Q: The target is a sigma-70 family RNA polymerase sigma factor from Enterococcus diestrammenae, and the binder is a 71-residue minibinder.

Target sequence: MTNEEMEELFKEYHGLMFRVLRRGGVFPAHSYFEDYWQELSLVLFQLMKEAPDRIGFLTAYNESWLFSHLLWRLSDIRRYQTRHVKEEVLELPVEELLQTTPEEHLDAAAVLERDALLMGFWNSLKPKQQGQLEKLWQAKSQKPPVSPALLSYYRTCLRKIFKKFCENF

Starting binder, the first template: SLQEEVKRAKKEFVEEAEKLMKESEENGGPVSDRSYRRFSEKMEEYMEAKRKLDREALKYLRKDLLEVLLS

Co-folded model of the target and the binder:
Amino acid sequence: MTNEEMEELFKEYHGLMFRVLRRGGVFPAHSYFEDYWQELSLVLFQLMKEAPDRIGFLTAYNESWLFSHLLWRLSDIRRYQTRHVKEEVLELPVEELLQTTPEEHLDAAAVLERDALLMGFWNSLKPKQQGQLEKLWQAKSQKPPVSPALLSYYRTCLRKIFKKFCENF
Amino acid sequence: SLQEEVKRAKKEFVEEAEKLMKESEENGGPVSDRSYRRFSEKMEEYMEAKRKLDREALKYLRKDLLEVLLS
């Protein structure tokens, strides 16, 4: 089945997608709604790709079977996601990853580990805390300028959070 | 701010997703191409805003903020 044929066929399953996500407790406001939508879309496209044509797909899969299959896949995706978030491990000590300023002092693998650490820290922050960090990197360009006292408070709070985050490695 | 752009884009995406979901229920079948295109465009706008925010955060964290956070 061509990509164009699969896209036309997929339109018939938008309602099914919403029903699966709703049954799984994933509403549009959910933090991972768009990720799950994309994952379930890929499952459907894979099934369509394996069929010879539209009639072959419709003959092979009724809606009840697709609903159950997609719901099981959603549950599986969520269990996998939960496990991997908890099992992140660094090969190098955090202190070694953080002590250098230019990349020329770290090899490519160490740079990737440092980036993973920094993105992990960033993603562990609540939106308000991410906003505080954004104000720190915009401090000189901000109009009106952020007060030195407020910047100092933000730095102190984020330092404490970062130190605690790094203790988990 | 990039954080406000992400928040606005998410709100717009949620609104379009709810409209699309309602249209699908009312039709008992396919939604219009226009409705799906709007939903898809808002999803992509939100995901791009997130990617942009994450990229800028990483650039800052690499460049200068480690010295600030560790001092």
């Amino acid at each position: 089945m061509t990509n164009e044929e699969m896209e036309e066929l997929f339109k018939e399953y938008h309602g099914l997608m919403f029903r699966v996500l709703r049954r799984g407790g994933v509403f549009p406001a959910h933090s991972y709604f768009e990720d799950y939508w994309q994952e379930l879309s890929l499952v459907l496209f894979q099934l369509m790709k394996e069929a010879p044509d539209r009639i072959g797909f419709l003959t092979a899969y009724n809606e009840s079977w697709l609903f159950s299959h997609l719901l099981w896949r959603l549950s599986d995706i969520r269990r996998y996601q939960t496990r991997h978030v908890k099992e992140e491990v660094l090969e190098l000590p955090v202190e070694e990853l953080l002590q250098t300023t230019p990349e020329e002092h770290l090899d490519a693998a160490a740079v990737l580990e440092r980036d993973a650490l920094l993105m992990g820290f960033w993603n562990s922050l609540k939106p308000k805390q991410q906003g505080q960090l954004e104000k720190l990197w915009q401090a000189k360009s901000q109009k009106p300028p952020v007060s030195p006292a407020l910047l100092s408070y933000y730095r102190t709070c984020l330092r404490k959070i970062f130190k605690k985050f790094c203790e988990n490695f | 701010s990039l954080q406000e752009e992400v928040k606005r884009a998410k709100k717009e995406f949620v609104e379009e997703a709810e409209k699309l979901m309602k249209e699908s229920e009312e039709n008992g079948g396919p939604v219009s191409d226009r409705s799906y295109r709007r939903f898809s465009e808002k999803m992509e706008e939100y995901m791009e805003a997130k990617r942009k925010l994450d990229r800028e955060a990483l650039k800052y964290l690499r460049k200068d903020l480690l010295e600030v956070l560790l001092s």

A: Structures and outcomes alike are computed, not measured: each effect comes from comparing how a structure prediction model rates the interface before and after a change.

Q: The first design carries Q3S and K10M, both in the binder's helix 1. Q3 hydrogen-bonds to the target's Q130, P127 backbone and, through its own backbone, E134. K10 lies against the target's A29, bonds to the H30 backbone and forms a salt bridge with E34. What happens?

A: The predicted effect is neutral, so neither replacement is kept. S3 holds on to E134 alone, and M10 keeps only A29. Methionine has no charge to offer E34, yet the modelled interface seems to absorb that loss in this pairing.

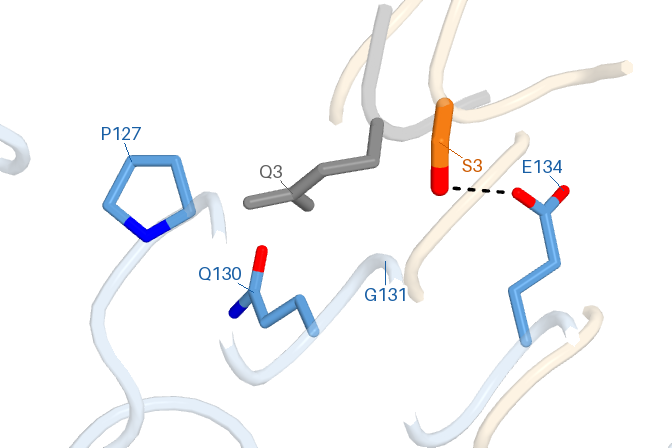
Close-up of Q3S, with the old side chain in gray, the new one in orange and target residues P127, Q130, G131 and E134 in blue. Only one of the repeated predictions is pictured each time, with dashes for its possible hydrogen bonds; the discussion ignores those that don't recur across predictions.

Q: Next come M21E in helix 1, and L53W and L66Y in helix 2. M21 rests on the target's F18, L53 sits between W122 and W137, and L66 touches L98. How does this design fare?

A: The modelled interface improves, and all three replacements enter the template. E21 still meets F18 and adds a salt bridge to the target's R22. W53 covers W122 and Q130, while Y66 makes only loose contact with Q99. An acid facing R22 probably helps, though E25 gives up its own bridge to that arginine and K50 loses its bridge to E34. The three changes arrive together, so no single one earns the credit.

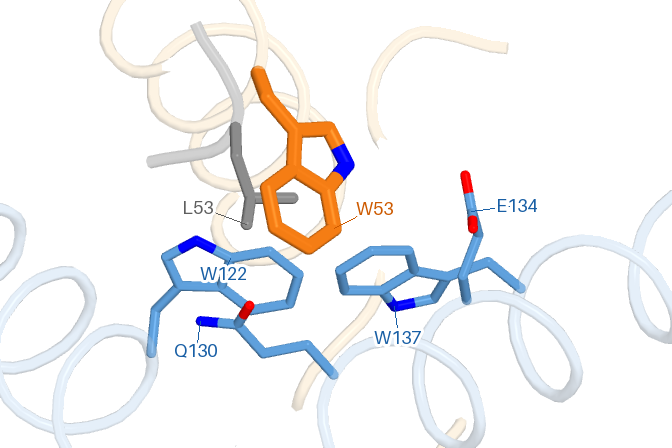
Close-up of L53W beside target residues W122, Q130, E134 and W137.

Q: On this template, take K10A and E21R in helix 1 with D54G and L58I in helix 2. K10 bridges the target's E34 and bonds to the backbone of P28 and H30; E21 pairs with R22. D54 touches M119 and hydrogen-bonds to W122, and L58 lies among D115, L118 and M119.

A: The interface deteriorates sharply in the model, and the template stands. The binder no longer has a dependable predicted placement, so new contacts can't be read. One likely contributor is E21R, which sets a positive charge against the target's positive R22, but four changes are tangled together.

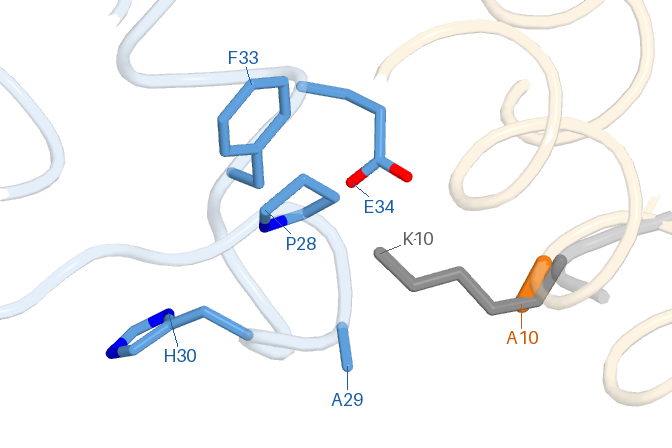
Close-up of K10A, the variant laid onto the earlier design's pose, with target residues P28, A29, H30, F33 and E34.

Q: What about V31F with D54G? V31, in the loop between the helices, lies loosely near the target's H14, and D54 has the same M119 and W122 contacts as before.

A: Again there is a large predicted loss, with no trustworthy placement, and neither replacement is kept. Glycine has no side chain to bond with W122 and tends to loosen a helix, which may explain part of it. D54G has now appeared in two heavy losses, each time in company, so suspicion grows without proof.

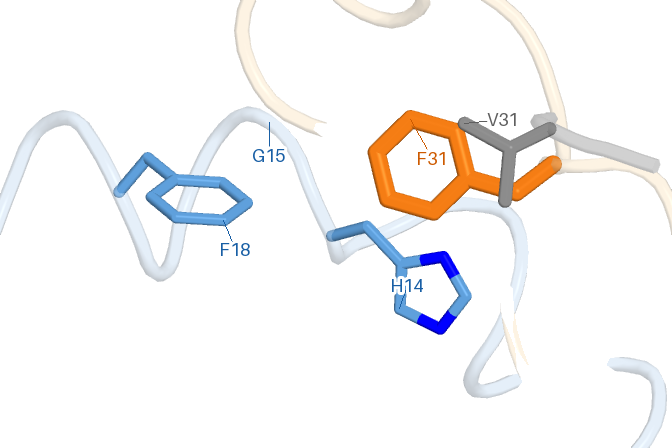
Close-up of V31F, the variant laid onto the earlier design's pose, with target residues H14, G15 and F18.

Q: The next design has K50R and D64A, both in helix 2. K50 currently has no lasting contact with the target, whereas D64 forms a salt bridge with the target's K140.

A: A predicted gain, and both replacements join the template. R50 comes loosely near the target's S31 and N123, and A64 lies near L158. The contacts don't readily explain the improvement: the bridges from D64 and E67 to K140 disappear, and R62 trades its bridge to D115 for a hydrogen bond to the T100 backbone. Elsewhere, F39 reaches F18 and L65 reaches F121.

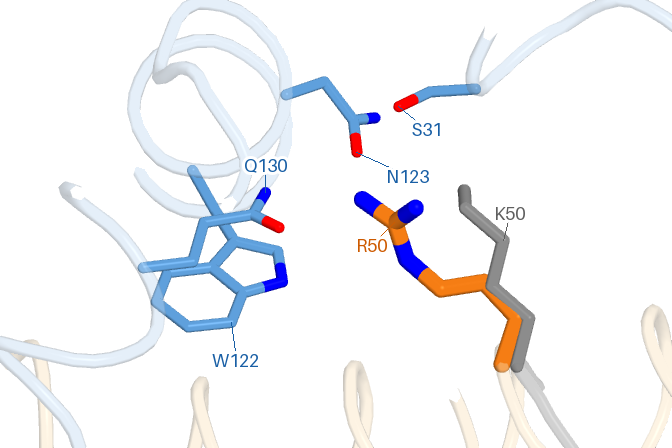
Close-up of K50R with target residues S31, W122, N123 and Q130.

Q: Now A17I and L20F in helix 1, plus Y36F and Y66N in helix 2. A17 sits on the target's P28, L20 on F18, Y36 on H14, and Y66 on L98 and Q99. Does the template change?

A: It doesn't; the predicted effect is strongly negative. The model can't place this design reliably, so the fate of each contact is unknown. Isoleucine is bulkier than alanine and may crowd P28, but the other three replacements could matter as much.

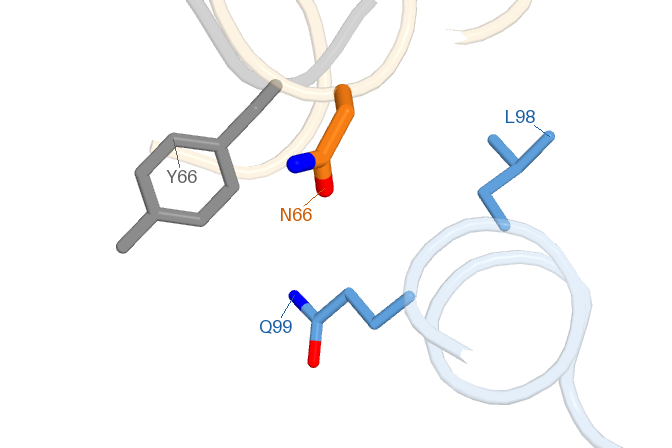
Close-up of Y66N with target residues L98 and Q99.

Q: Two aromatic residues of helix 2 change next: Y36L and W53Y. Y36 leans on the target's H14, and W53 on W122 and Q130.

A: The modelled interface deteriorates plainly, and the template keeps Y36 and W53. L36 touches K11 as well as H14, while Y53 stays on W122 but swaps Q130 for E134. Contact is therefore not simply lost. Tyrosine's smaller aromatic surface may serve W122 less well, although Y36L could equally be to blame.

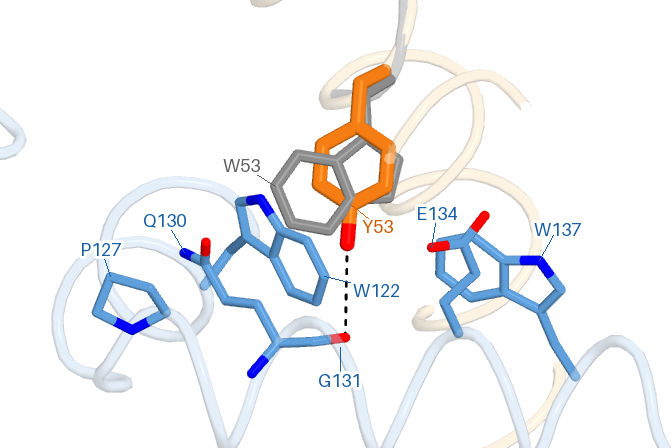
Close-up of W53Y with target residues W122, P127, Q130, G131, E134 and W137.

Q: How about R55T and A64L, also in helix 2? R55 has no lasting contact with the target, and A64 only a loose one with L158.

A: There is next to no predicted change, and the template stays as it is. Neither T55 nor L64 settles against the target, which fits the flat result: both positions appear to lie at the margin. R62 does swing back to a salt bridge with the target's D115, losing its bond to the T100 backbone, with no clear net effect.

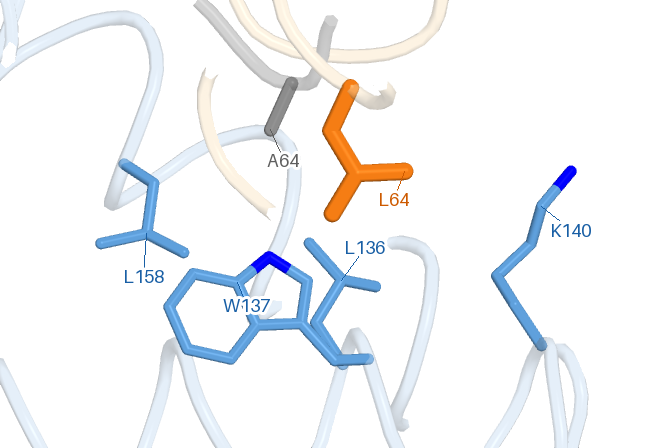
Close-up of A64L with target residues L136, W137, K140 and L158.

Q: Four replacements in helix 2 follow: R50L, R62H, Y66F and V68W. R50 is loosely near the target's S31 and N123. R62 bonds to the backbone of L98 and T100 despite lying close to the positive R114. Y66 covers L98 and Q99, and V68 lies against R155 and R159, its own backbone bonding to R159.

A: A large predicted loss, and none is carried forward. No placement is reliable enough to show new contacts. Tryptophan is far larger than valine and may not fit beside R155 and R159, but that is only one candidate among four.

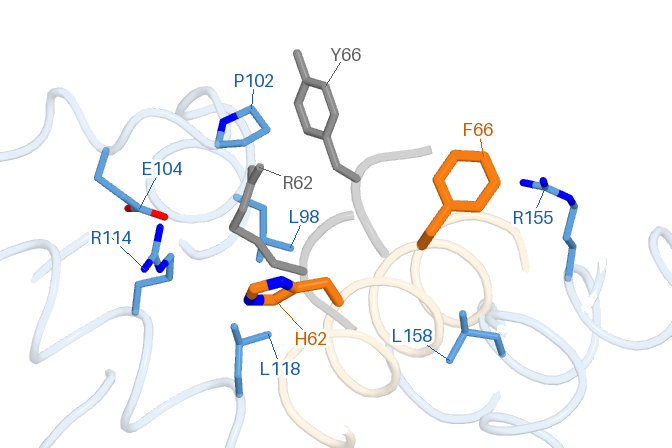
Close-up of R62H and Y66F, the variant laid onto the earlier design's pose, with target residues L98, P102, E104, R114, L118, R155 and L158.

Q: The next design combines Q3E in helix 1 with Y46L, M47F and D54N in helix 2. Q3 bonds to the P127 backbone and, through its own backbone, to E134 of the target. Y46 touches E34, M47 touches E34 and Q38, and D54 has M119 and W122.

A: The modelled interface improves, and all four replacements pass into the template. L46 stays on E34, F47 extends its contact to D35, and N54 keeps both of D54's contacts without the charge. R50 now forms a salt bridge with E34. The broader hydrophobic face of F47 may help; E3, an acid close to the target's acidic E134, is a less obvious source of gain. The group can't be separated further.

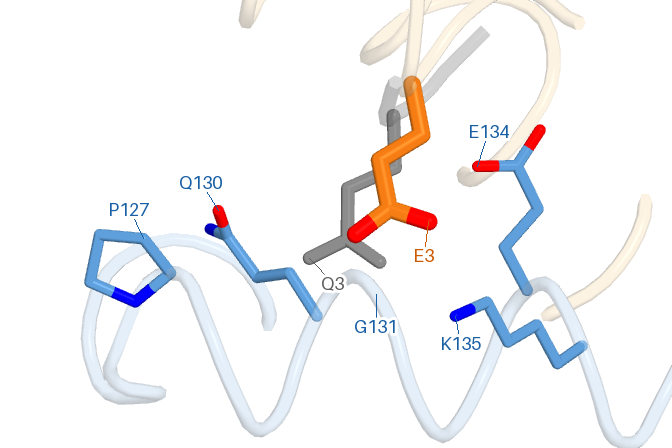
Close-up of Q3E with target residues P127, Q130, G131, E134 and K135.

Q: Consider Y60F and L65D in helix 2. Y60 rests on the target's W137, and L65 lies among F121, L158 and F162.

A: The prediction barely moves, so the template is retained. F60 touches L133 and L136 as well as W137, whereas D65 loses all lasting contact. The wider greasy contact at 60 may offset what is lost at 65, which would leave the pair level.

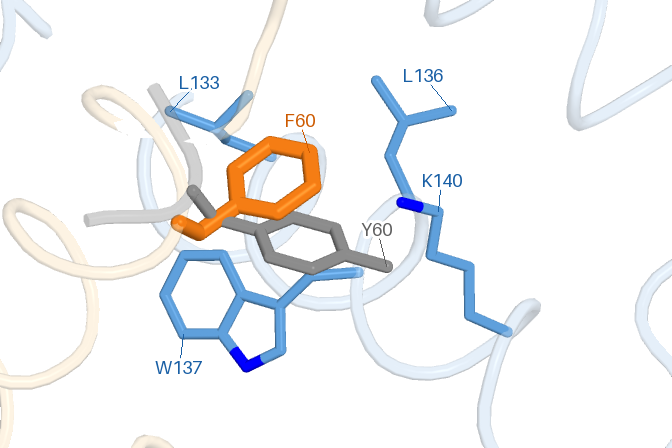
Close-up of Y60F with target residues L133, L136, W137 and K140.

Q: What if F13I, V14A and D33N are combined with L65E? In helix 1, F13 meets the target's F33 and E34, and V14 meets P28 and A29. At the start of helix 2, D33 forms a salt bridge with K11. L65 has the same three hydrophobic neighbors.

A: The interface deteriorates heavily in the model, and nothing is kept. The binder shifts on the target: I13 and N33 have no lasting contact, A14 only grazes P28, and E65 lies loosely near R114. Asparagine lacks the charge that pairs with K11, a plausible part of the loss, but the shared shift prevents any finer assignment.

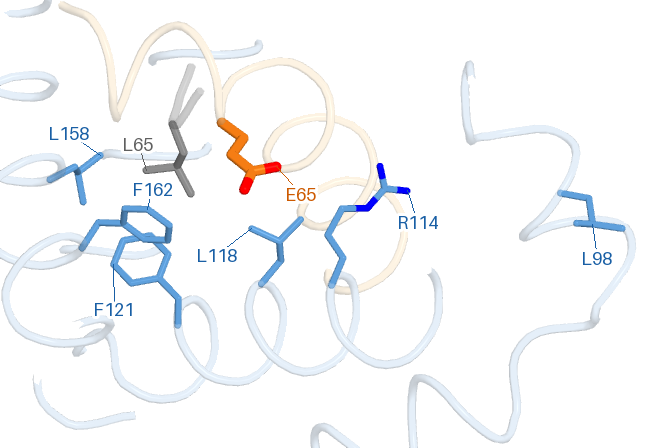
Close-up of L65E with target residues L98, R114, L118, F121, L158 and F162.

Q: Next, V14L in helix 1, P30R in the loop and Y60F in helix 2. V14 sits on the target's P28 and A29, P30 on E12, and Y60 on W137.

A: Another large predicted loss leaves the template untouched, and the model gives no dependable placement. The contacts can't explain why. Y60F was also part of a pair with almost no effect, so V14L and P30R look more suspect, without being isolated.

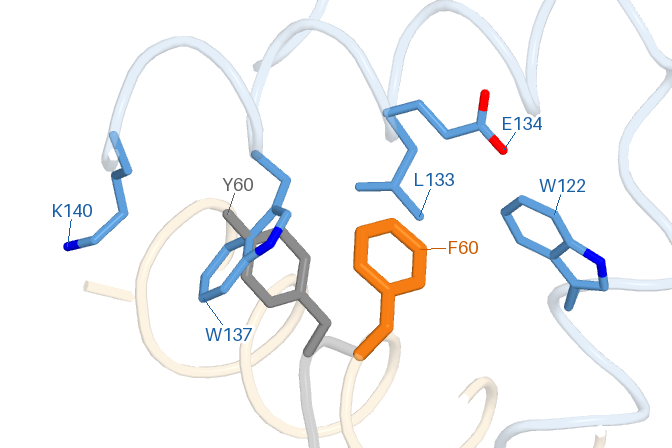
Close-up of Y60F with target residues W122, L133, E134, W137 and K140.

Q: And L61R with V68T, both in helix 2? L61 lies against the target's F121 and W122; V68 lies against R155 and R159, with its backbone bonding to R159.

A: The predicted effect is negative, plainly though not drastically, and both are dropped. R61 touches M119, W122 and W137 but leaves F121, while T68 meets L136 and R155. The binder shifts, and W53 loses W122 and Q130. A charged arginine probably suits this greasy patch poorly, though V68T may contribute.

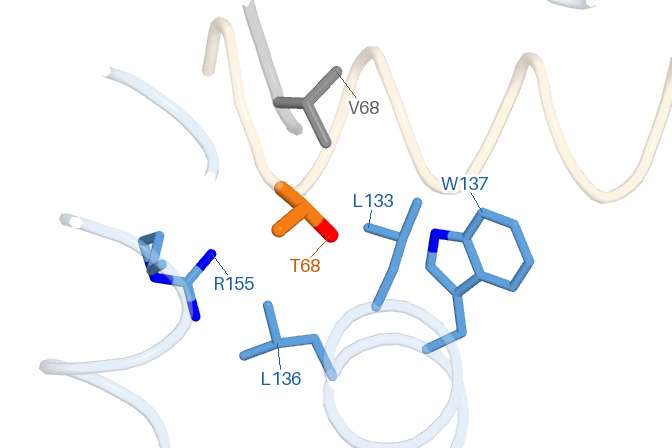
Close-up of V68T, the old binder laid onto the new pose, with target residues L133, L136, W137 and R155.

Q: Now E18K and L20P in helix 1, with Y36H and F47Y in helix 2. E18 touches the target's P28, L20 touches F18, Y36 touches H14, and F47 covers E34, D35 and Q38.

A: A large predicted loss, so all four are set aside, even though some contacts multiply. Y47 hydrogen-bonds around E34, D35 and Q38, and H36 bonds to E7 and H14. K18 loses the target, and P20 still meets F18. Proline inside a helix usually disrupts it, which may outweigh the added bonds.

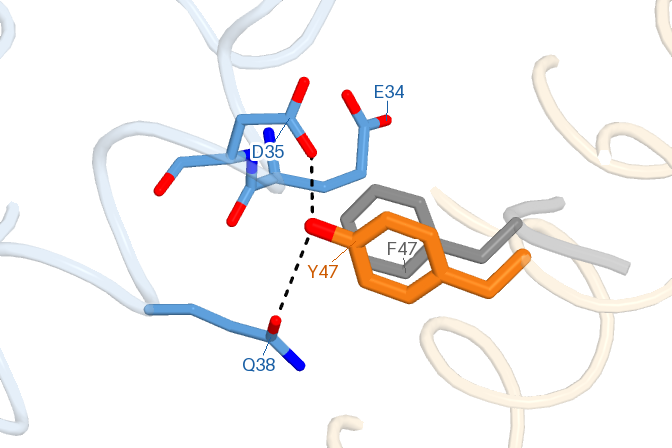
Close-up of F47Y with target residues E34, D35 and Q38.

Q: The next design has F39L, R50L and L70E, all in helix 2. F39 lies on the target's W37, R50 bridges E34 and D35, and L70 is loosely near E95.

A: The modelled interface deteriorates greatly, without a reliable placement, and the template holds. Leucine can't supply the positive charge that pairs with E34 and D35, a likely contributor. R50L has now been present in two large losses, never alone.

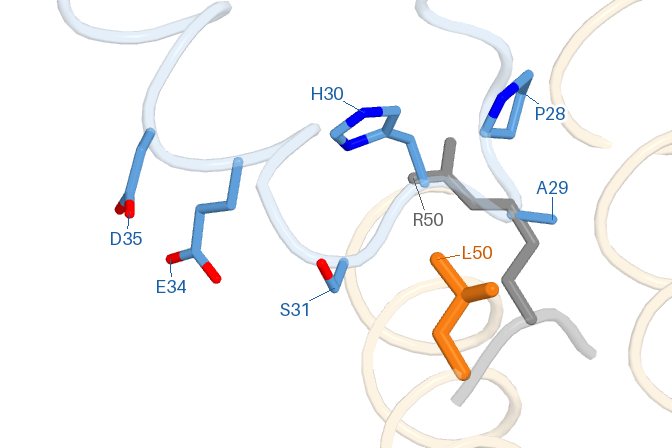
Close-up of R50L with target residues P28, A29, H30, S31, E34 and D35.

Q: Which design stands at the end?

A: The template built up through Q3E, M21E, Y46L, M47F, K50R, L53W, D54N, D64A and L66Y. Its predicted gain over the starting binder is large, and its modelled placement is confident.

Final binder: SLEEEVKRAKKEFVEEAEKLEKESEENGGPVSDRSYRRFSEKMEELFEARRKWNREALKYLRKALYEVLLS

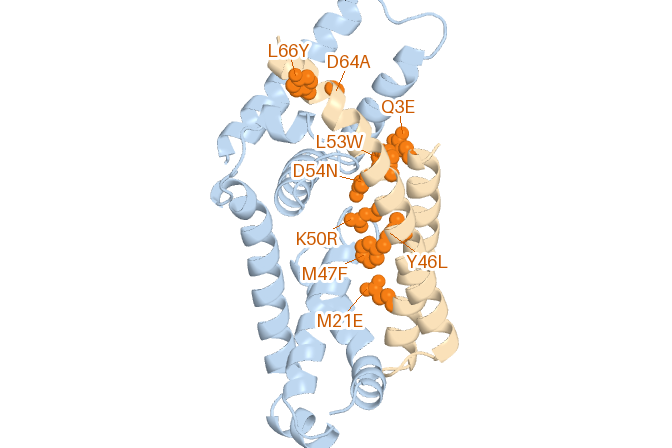
The whole final complex, target in pale blue and binder in pale orange, with side chains that differ from the start as orange spheres.

Q: What does this target want from a binder?

A: The predictions favor charges that answer the target's own: R50 and K10 toward E34, E21 toward R22, and D33 toward K11. K10 is the least certain, since K10M was tolerated alongside Q3S. They also favor hydrophobic and aromatic surface along helix 2: F39 on W37, F47 by E34 and Q38, W53 and L61 on W122, and Y66 on L98. In helix 1, V14 and A17 suit the P28 corner and L20 suits F18; both smaller and larger side chains at 14 appeared in large losses.

Position 54 favors a side chain able to bond with W122, as aspartate and asparagine both do; glycine is best avoided. Y36 is worth keeping, since phenylalanine, leucine and histidine there all came in losing designs. Positions 55 and 64 look permissive, and Y60F may be. L65 is unclear, because an acid there was tolerated in one design and present in a heavy loss in another. The predictions also advise against arginine at 21 or 61 and proline within helix 1. Most of these replacements were tested in groups, so each lesson is a lean, not a rule.